# Side-chain replacements in an antibody Fv against the regulator Xre

The surface this antibody covers centres on a helix and the loop that follows it, and extends onto neighbouring helices. It belongs to the HTH-type transcriptional regulator Xre from Oscillospiraceae. All structures here are predicted, and every statement about binding is computed from them rather than measured.

Target sequence: MSFDPNAIGNRIFTLRTNAKLSQEKLAEKLGVSHRHLGDLERGSSNGSVKILIDIAEYFHVSMDYLLLGRDPSRDQFQNELQAAIDPLEKIKGLL

Starting Fv: VH: QVQLVQSGAEVKKPGSSVKVSCKASGGTSRFYRDSWVRQAPGQGLEYLGEVKEIFDTENYNKKFKGRVTITADKSTSTAYMELSSLRSEDTAVYYCARWQFDLGTMTYSESYWGQGTMVTVSS VL: DVVMTQSPLSLPVTLGQPASISCRSSQSSDYSDGYTDINWFQQRPGQSPRRLIYKISNRDSGVPDRFSGSGSGTDFTLKISRVEAEDVGVYYCMQDGIDNTTFGQGTKLEIK

Here is the predicted structure of the unmutated complex.
């Protein structure tokens, strides 16, 4: 399964709009220009490894998902585990 | 097969606050978007606000600026909507809705609704 | 604020016939790429609302395929290919924006 800038761009667009972020706002959070983010989402730029890592970290997804569209079940497991941990960490912080 | 059960009807005086609960049961461990919508008698639907747990974000209808607070208690699987400084025009049925996030499609592809909570504000 | 205008507000339909409801937004999306997040809801008499369509054209889980959504820019449509008795109720479009989430005024669907 090959690297596909259009598929990566569509995944970035989908994550951004589910989070209710404009391109300007996400670009600001990532420290890149609005034009650069637009190019990534349209698939007209591959982006640096750094920007792609920053996007994956911001949305809590794996690089395997972001780059290749591979099964997100690992990300779902991590998210479900964190949902079970969050109340315990809050209690621990109050002790 | 998620079920949402809301707290019972309330009668309130102008100037007070109301806190409506929404308890979820039978759900999976997926992340959710919890939204609140109201409907005044004989009127259409009106959005109040939401929280999206996977992104740790909130969004509120600006009409209610500062009067609406939406929270959740993950340990009891219960969401809350609090509306302060109540007015007679806040008389409405208040609904909670939960939309489940599907990591395969990266969208909120399933939704569930509470039965509604009537809040009456009268002097 | 984004205003969502539905047409018609009242829609009498004969059983088995198609129905179409229009929704127009007063401005295009604040997502800065021309995307407008449109959802459609059904409320049967005396019941809670139910989402039918999300992100313009995707059916929610369990929604019959006789319901479809389409549109772009500021003009959006919900279609019911063959109206059934259970389809009686009020239909709402909703624009799900970054800072502004608003419903249309509703379209009451009735069987003639």
């Amino acid at each position: 399964m090959s690297f596909d800038p259009n598929a990566i761009g569509n995944r970035i667009f989908t994550l951004r709009t589910n989070a209710k972020l404009s391109q300007e706002k996400l670009a600001e959070k990532l420290g890149v220009s609005h034009r650069h983010l637009g190019d990534l989402e349209r698939g007209s730029s591959n982006g640096s490894v750094k920007i792609l890592i920053d996007i994956a970290e911001y949305f809590h997804v794996s690089m395997d998902y972001l780059l290749l569209g591979r099964d997100p079940s690992r990300d779902q497991f991590q998210n479900e585990l964190q949902a079970a941990i969050d109340p315990l960490e809050k209690i621990k912080g109050l002790l | 097969q998620v079920q949402l059960v809301q707290s019972g009807a309330e009668v309130k005086k102008p100037g007070s606050s109301v806190k409506v609960s929404c308890k979820a049961s039978g759900g999976t461990s997926r992340f959710y978007r919890d939204s609140w919508v109201r409907q005044a008698p004989g009127q259409g639907l009106e959005y109040l606000g939401e929280v999206k747990e996977i992104f740790d974000t909130e969004n509120y209808n600006k009409k209610f600026k500062g009067r609406v607070t939406i929270t959740a208690d993950k340990s009891t699987s219960t969401a809350y909507m609090e509306l302060s400084s109540l007015r007679s025009e806040d008389t409405a049925v208040y609904y909670c809705a939960r939309w489940q996030f599907d990591l395969g499609t990266m969208t909120y592809s399933e939704s569930y609704w509470g039965q509604g909570t009537m809040v009456t504000v009268s002097s | 604020d984004v205003v969502m205008t539905q047409s018609p507000l009242s829609l009498p339909v004969t059983l088995g016939q198609p129905a179409s409801i229009s929704c127009r937004s007063s401005q295009s999306s604040d997502y800065s790429d021309g995307y407008t997040d449109i959802n459609w809801f059904q409320q049967r008499p005396g019941q809670s609302p139910r989402r039918l369509i999300y992100k313009i054209s995707n059916r929610d889980s369990g929604v019959p395929d006789r319901f479809s959504g389409s549109g772009s820019g500021t003009d959006f449509t919900l279609k019911i290919s063959r109206v059934e008795a259970e389809d009686v109720g009020v239909y709402y479009c909703m624009q799900d924006g970054i800072d502004n989430t608003t419903f249309g005024q509703g379209t009451k669907l009735e069987i003639k």

HC and LC mark the binder's heavy and light chains, and numbering runs sequentially along each chain, without an antibody scheme. Each mutant is built on the parent, meaning the best design so far, and compared with it.

## 1. LC p.Gly97Tyr

LC Gly97, in CDR-L3, makes a backbone hydrogen bond to target Lys20. With tyrosine here, the Fv is predicted to bind more weakly, so the starting design remains the parent. The mutant cannot be placed reliably on the target. A large ring may crowd the loop or disturb a backbone shape that glycine allows.

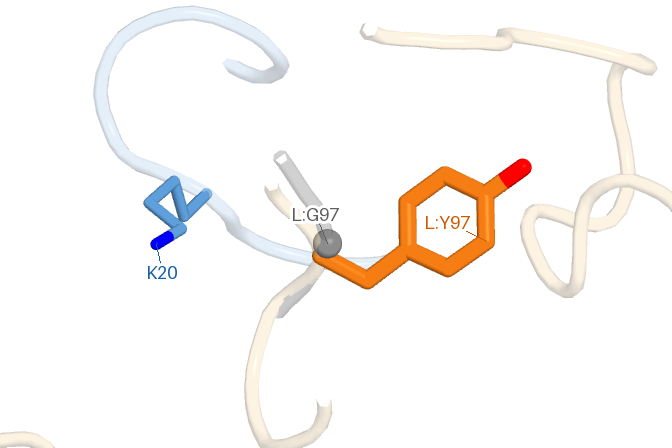
LC p.Gly97Tyr beside target Lys20, with the old residue in gray, the new one in orange and the target in blue. Dashes in these pictures mark polar contacts in a single prediction; the text counts only contacts that most of the models share.

## 2. HC p.Met106Leu

HC Met106, in CDR-H3, rests against target Leu15, Val61 and Tyr65, while its backbone hydrogen-bonds to target Asn18. Predicted binding is improved with leucine, and this mutant becomes the parent.

Leucine keeps the contacts with target Asn18 and Tyr65, and the Fv shifts. HC Arg30 now reaches target Gln82 and Ala83, and HC Phe31 meets target His60. Target Lys20 loses its salt bridge with HC Glu50 but escapes the nearby positive charge of HC Arg33. The gain may owe more to this repositioning than to local packing.

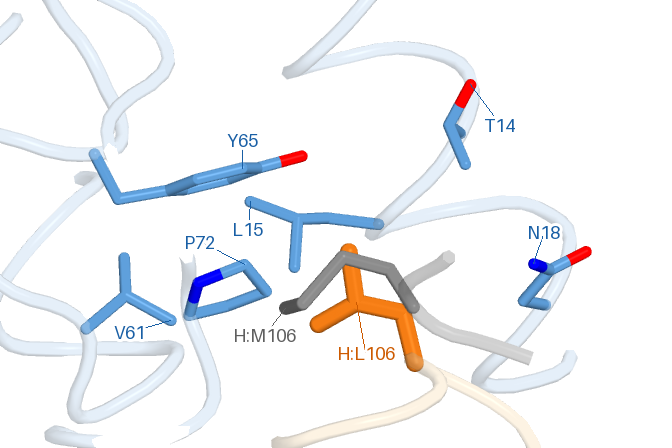
HC p.Met106Leu among target Thr14, Leu15, Asn18, Val61, Tyr65 and Pro72.

## 3. HC p.Arg30Leu / LC p.Tyr31Arg

HC Arg30, in CDR-H1, lies against target Gln82 and Ala83 and forms a salt bridge with target Asp86. LC Tyr31, in CDR-L1, touches target Thr17. Together the replacements are predicted to destabilize the complex severely, and both are dropped. No dependable binding geometry emerges. Losing either the charge pair or the aromatic packing could be responsible.

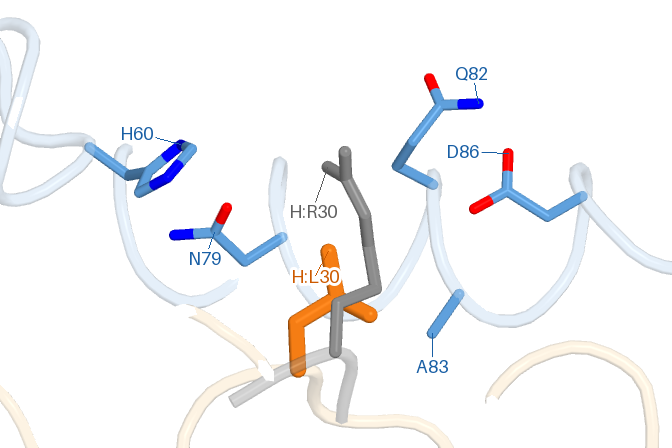
HC p.Arg30Leu with target His60, Asn79, Gln82, Ala83 and Asp86.

## 4. LC p.Asp37Trp

In the parent, LC Asp37 of CDR-L1 forms a salt bridge with target Lys20. Tryptophan greatly reduces predicted binding, so aspartate stays. The mutant's position on the target is uncertain, but a bulky, neutral ring probably suits the space beside this lysine poorly.

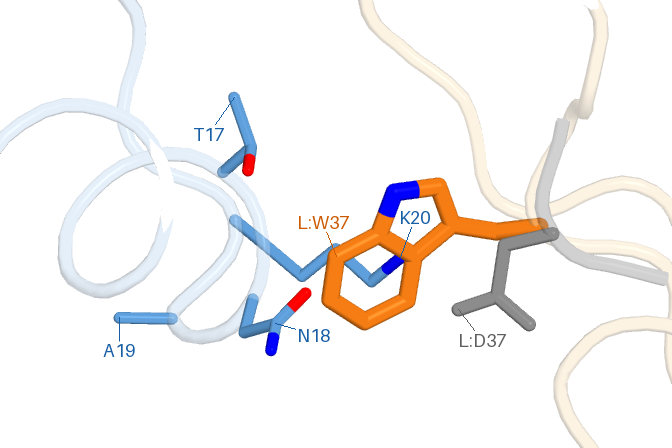
LC p.Asp37Trp laid onto the parent's pose, with target Thr17, Asn18, Ala19 and Lys20.

## 5. HC p.Tyr108Arg

HC Tyr108, in CDR-H3, contacts target Ala19 and Lys20 and hydrogen-bonds to that alanine's backbone. Predicted binding is essentially unchanged with arginine, and the parent is kept.

Arginine finds no lasting partner on the target, and the Fv moves. HC Arg33 gains a hydrogen bond to the backbone of target Asn18 and HC Glu50 pairs with target Lys20, while HC Arg30 and Phe31 lose packing. These changes may roughly cancel.

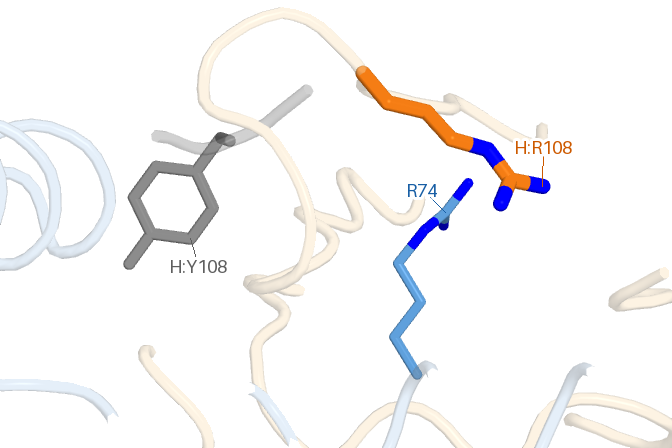
HC p.Tyr108Arg with target Arg74, the parent superimposed on the mutant's pose.

## 6. LC p.Asp33Glu

LC Asp33, in CDR-L1, sits against target Phe13, and glutamate carries the same charge one carbon farther out. This mutant is predicted to bind far more weakly and is set aside. It has no trustworthy pose to inspect. Possibly the longer side chain pushes its charge toward the phenylalanine ring or toward target Glu41, which lies near the aspartate in the starting design.

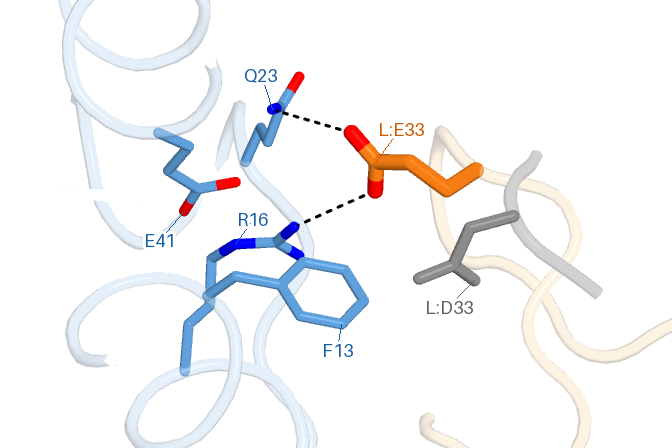
LC p.Asp33Glu with target Phe13, Arg16, Gln23 and Glu41.

## 7. HC p.Thr107Tyr

HC Thr107, in CDR-H3, only grazes target Asn18. Predicted binding is sharply reduced with tyrosine, and threonine is retained. The mutant has no convincing placement, and so faint an original contact does not explain the result. The ring might distort the loop next to HC Leu106.

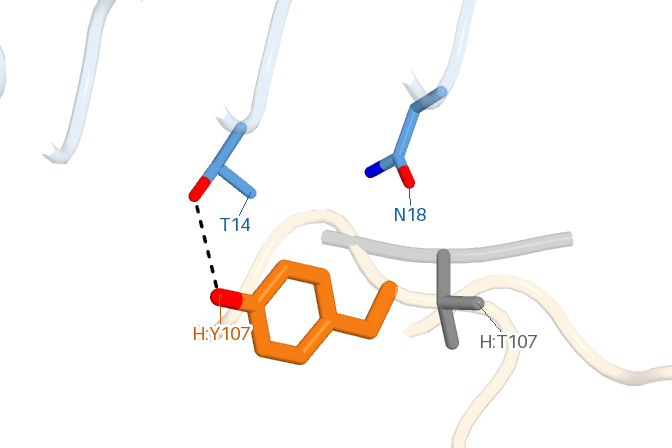
HC p.Thr107Tyr near target Thr14 and Asn18.

## 8. HC p.Lys52Ile / HC p.Leu106Met

HC Lys52, in CDR-H2, lies along target Lys20 and hydrogen-bonds to its backbone. HC Leu106 touches target Tyr65 and makes a backbone hydrogen bond to target Asn18. The pair is predicted to stabilize the complex, and both replacements are carried forward.

Isoleucine nestles against target Ala19 and Lys20. Methionine keeps the backbone bond and covers target Thr14, Leu15 and Tyr65. The gain over the parent cannot be divided between them. However, this design differs from the start only by HC Ile52 and ranks above it, which supports isoleucine. It plausibly offers nonpolar packing without putting another positive charge beside the target's lysine.

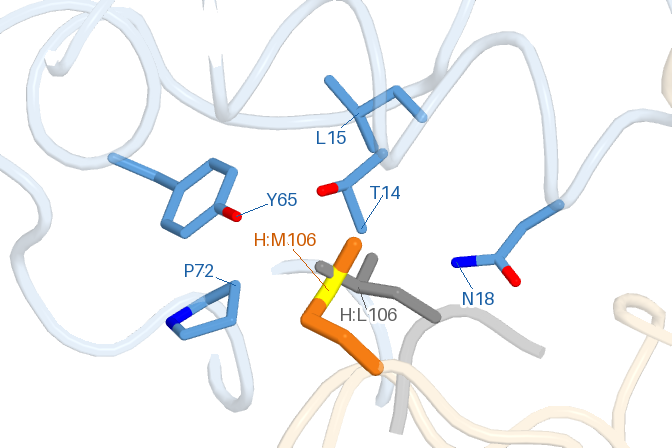
HC p.Leu106Met with target Thr14, Leu15, Asn18, Tyr65 and Pro72.

## 9. LC p.Asp33Asn

In the current parent, LC Asp33 has no consistent contact with the target. The asparagine mutant is predicted to bind more tightly and takes over as parent. The new side chain settles against target Phe13. A neutral amide is probably easier to hold beside an aromatic ring than a carboxylate, which also fits the glutamate result.

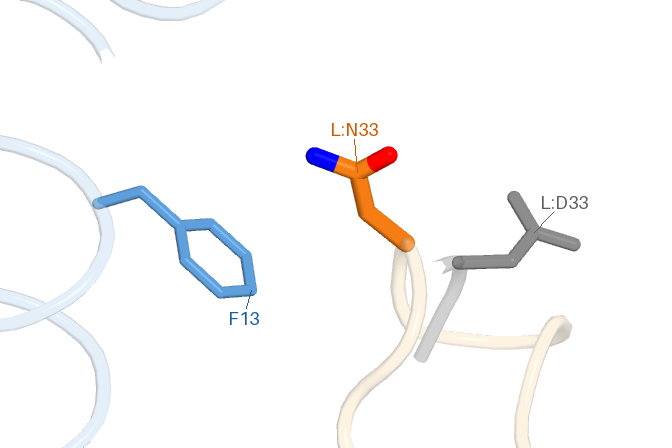
LC p.Asp33Asn beside target Phe13.

## 10. LC p.Ser32Asp / LC p.Asn33Lys

LC Ser32 brushes target Phe13, which LC Asn33 contacts more fully. Replacing both leaves predicted binding about the same, so the parent stands.

The aspartate just reaches target Arg42. The lysine touches target Asn10, Phe13 and Glu41, hydrogen-bonding to that asparagine and to the glutamate's backbone. The extra contacts bring no net benefit, perhaps because charged groups pay to shed water, though either replacement could mask the other.

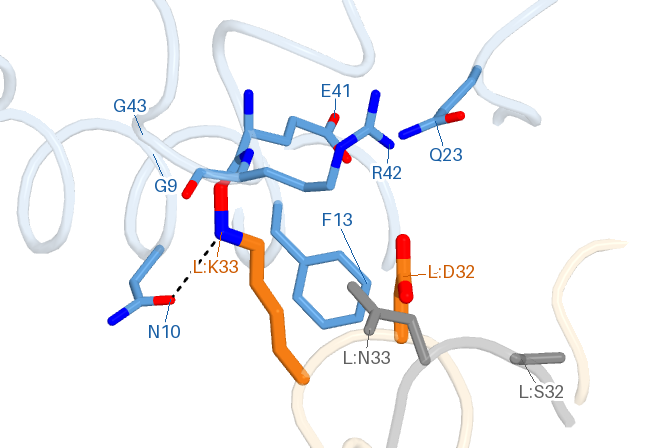
LC p.Ser32Asp / LC p.Asn33Lys near target Asn10, Phe13, Glu41 and Arg42, with the parent laid onto the mutant's pose.

## 11. HC p.Met106Pro

HC Met106 now lies among target Thr14, Leu15, Tyr65 and Pro72, its backbone still bonded to target Asn18. Proline is predicted to destabilize the complex and is not kept.

It only skims target Thr14 and Asn18, and HC Thr105 picks up a backbone bond to the latter. Farther away, HC Phe31 leaves target His60 and HC Asp56 leaves target Lys29. Proline lacks the reach and the backbone NH shared by methionine and leucine, which likely accounts for the difference.

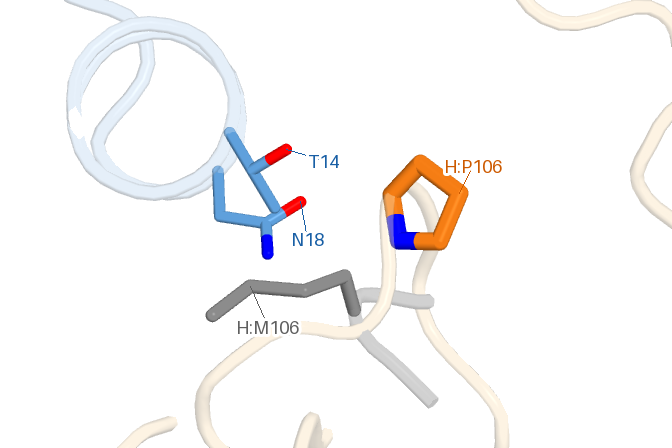
HC p.Met106Pro with target Thr14 and Asn18, the parent overlaid on the mutant's pose.

## 12. HC p.Phe101Ser

HC Phe101, in CDR-H3, leans on target Asn18 and makes a backbone hydrogen bond to target Gln76. With serine, predicted binding is reduced, and phenylalanine stays. Serine holds no persistent target contact, and HC Leu103 loses touch with target Asp75. LC Lys55 gains a hydrogen bond to target Asn18, apparently too little to make up for the ring.

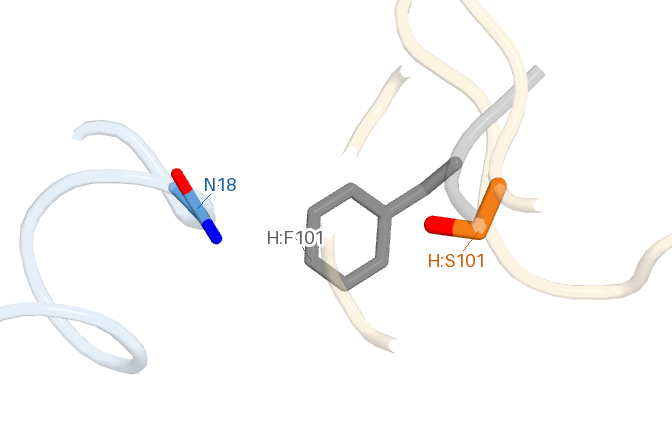
HC p.Phe101Ser next to target Asn18.

## 13. HC p.Arg30Met / HC p.Arg33Trp

Within CDR-H1, HC Arg30 touches target Ala83, and HC Arg33 places its charge near the similarly charged target Lys20. The double mutant is predicted to bind much more weakly, so both arginines remain.

Methionine contacts target Asn79 and tryptophan meets target Lys20. That lysine gains a salt bridge with HC Glu50 but loses its hydrogen bond to the LC Asp96 backbone. Disturbing it may outweigh any relief of repulsion, but neither replacement can be blamed individually.

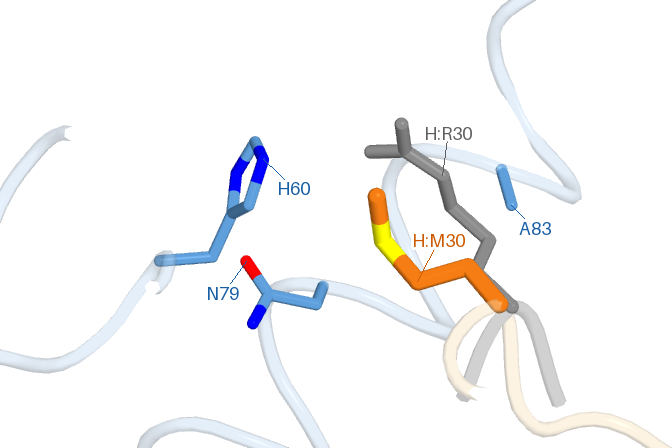
HC p.Arg30Met with target His60, Asn79 and Ala83.

## 14. LC p.Asp96Trp

LC Asp96, in CDR-L3, holds target Lys20 through a salt bridge and a backbone hydrogen bond. Tryptophan is predicted to destabilize the complex greatly, and the parent is retained. The mutant yields no reliable pose. As at LC position 37, the likely cost is lost charge pairing combined with added bulk.

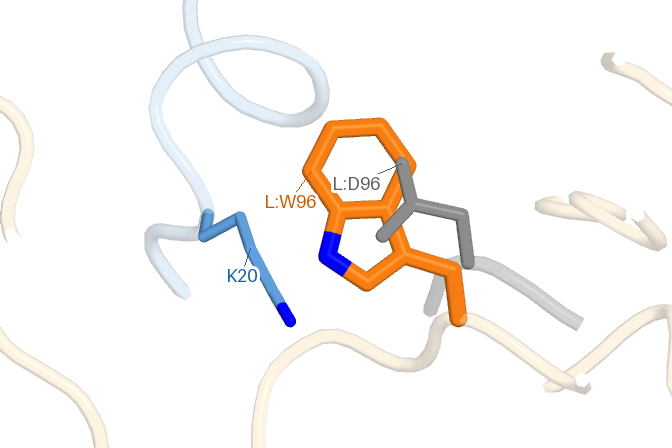
LC p.Asp96Trp beside target Lys20.

## 15. HC p.Asn59Asp

HC Asn59, in CDR-H2, hydrogen-bonds to the backbone of target Lys20. Predicted binding is strongly reduced with aspartate, which is not carried forward.

Both HC Asp59 and HC Glu50 now form salt bridges with that lysine, and LC Thr101 hydrogen-bonds to it. However, it loses its contacts with HC Thr57 and the LC Asp96 backbone. Aspartate's side chain cannot donate a hydrogen bond as asparagine's does, and the added charge may draw the lysine into a less favorable arrangement.

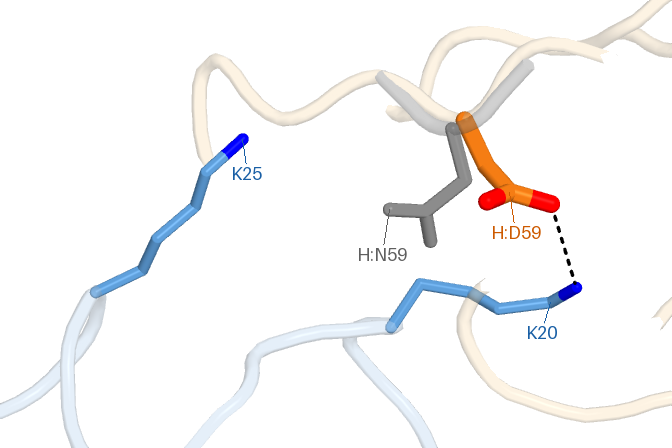
HC p.Asn59Asp with target Lys20 and Lys25.

## What the target asks of a binder

The best design is mutant 9, which carries HC p.Lys52Ile / LC p.Asp33Asn relative to the start. It is predicted to bind far more tightly than the starting Fv, and its interface is modelled with confidence.

Final Fv: VH: QVQLVQSGAEVKKPGSSVKVSCKASGGTSRFYRDSWVRQAPGQGLEYLGEVIEIFDTENYNKKFKGRVTITADKSTSTAYMELSSLRSEDTAVYYCARWQFDLGTMTYSESYWGQGTMVTVSS VL: DVVMTQSPLSLPVTLGQPASISCRSSQSSDYSNGYTDINWFQQRPGQSPRRLIYKISNRDSGVPDRFSGSGSGTDFTLKISRVEAEDVGVYYCMQDGIDNTTFGQGTKLEIK

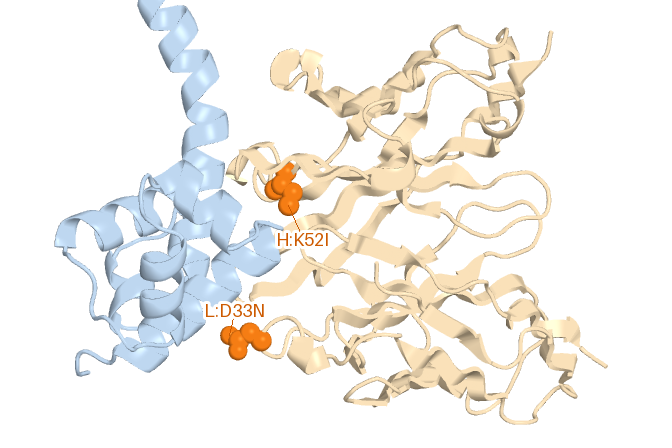
The whole final complex, with the target pale blue, the binder pale orange, and HC Ile52 and LC Asn33 as orange spheres.

Around target Lys20, the predictions favor a mixed environment: an acid at LC 96, glycine at LC 97, a nonpolar side chain at HC 52 and a neutral hydrogen-bond donor at HC 59. They argue against large aromatics at LC 37, 96 and 97, and against an acid at HC 59, even though it forms a salt bridge.

In CDR-H3, they favor methionine or leucine at HC 106, reaching target Tyr65 while the backbone bonds to target Asn18, along with phenylalanine at HC 101. Proline at HC 106, serine at HC 101 and tyrosine at HC 107 all lower predicted binding, whereas HC 108 tolerates arginine.

Beside target Phe13, the predictions prefer asparagine at LC 33 to either acid, with glutamate the one most to avoid. Lysine is tolerated there, at least when paired with aspartate at LC 32.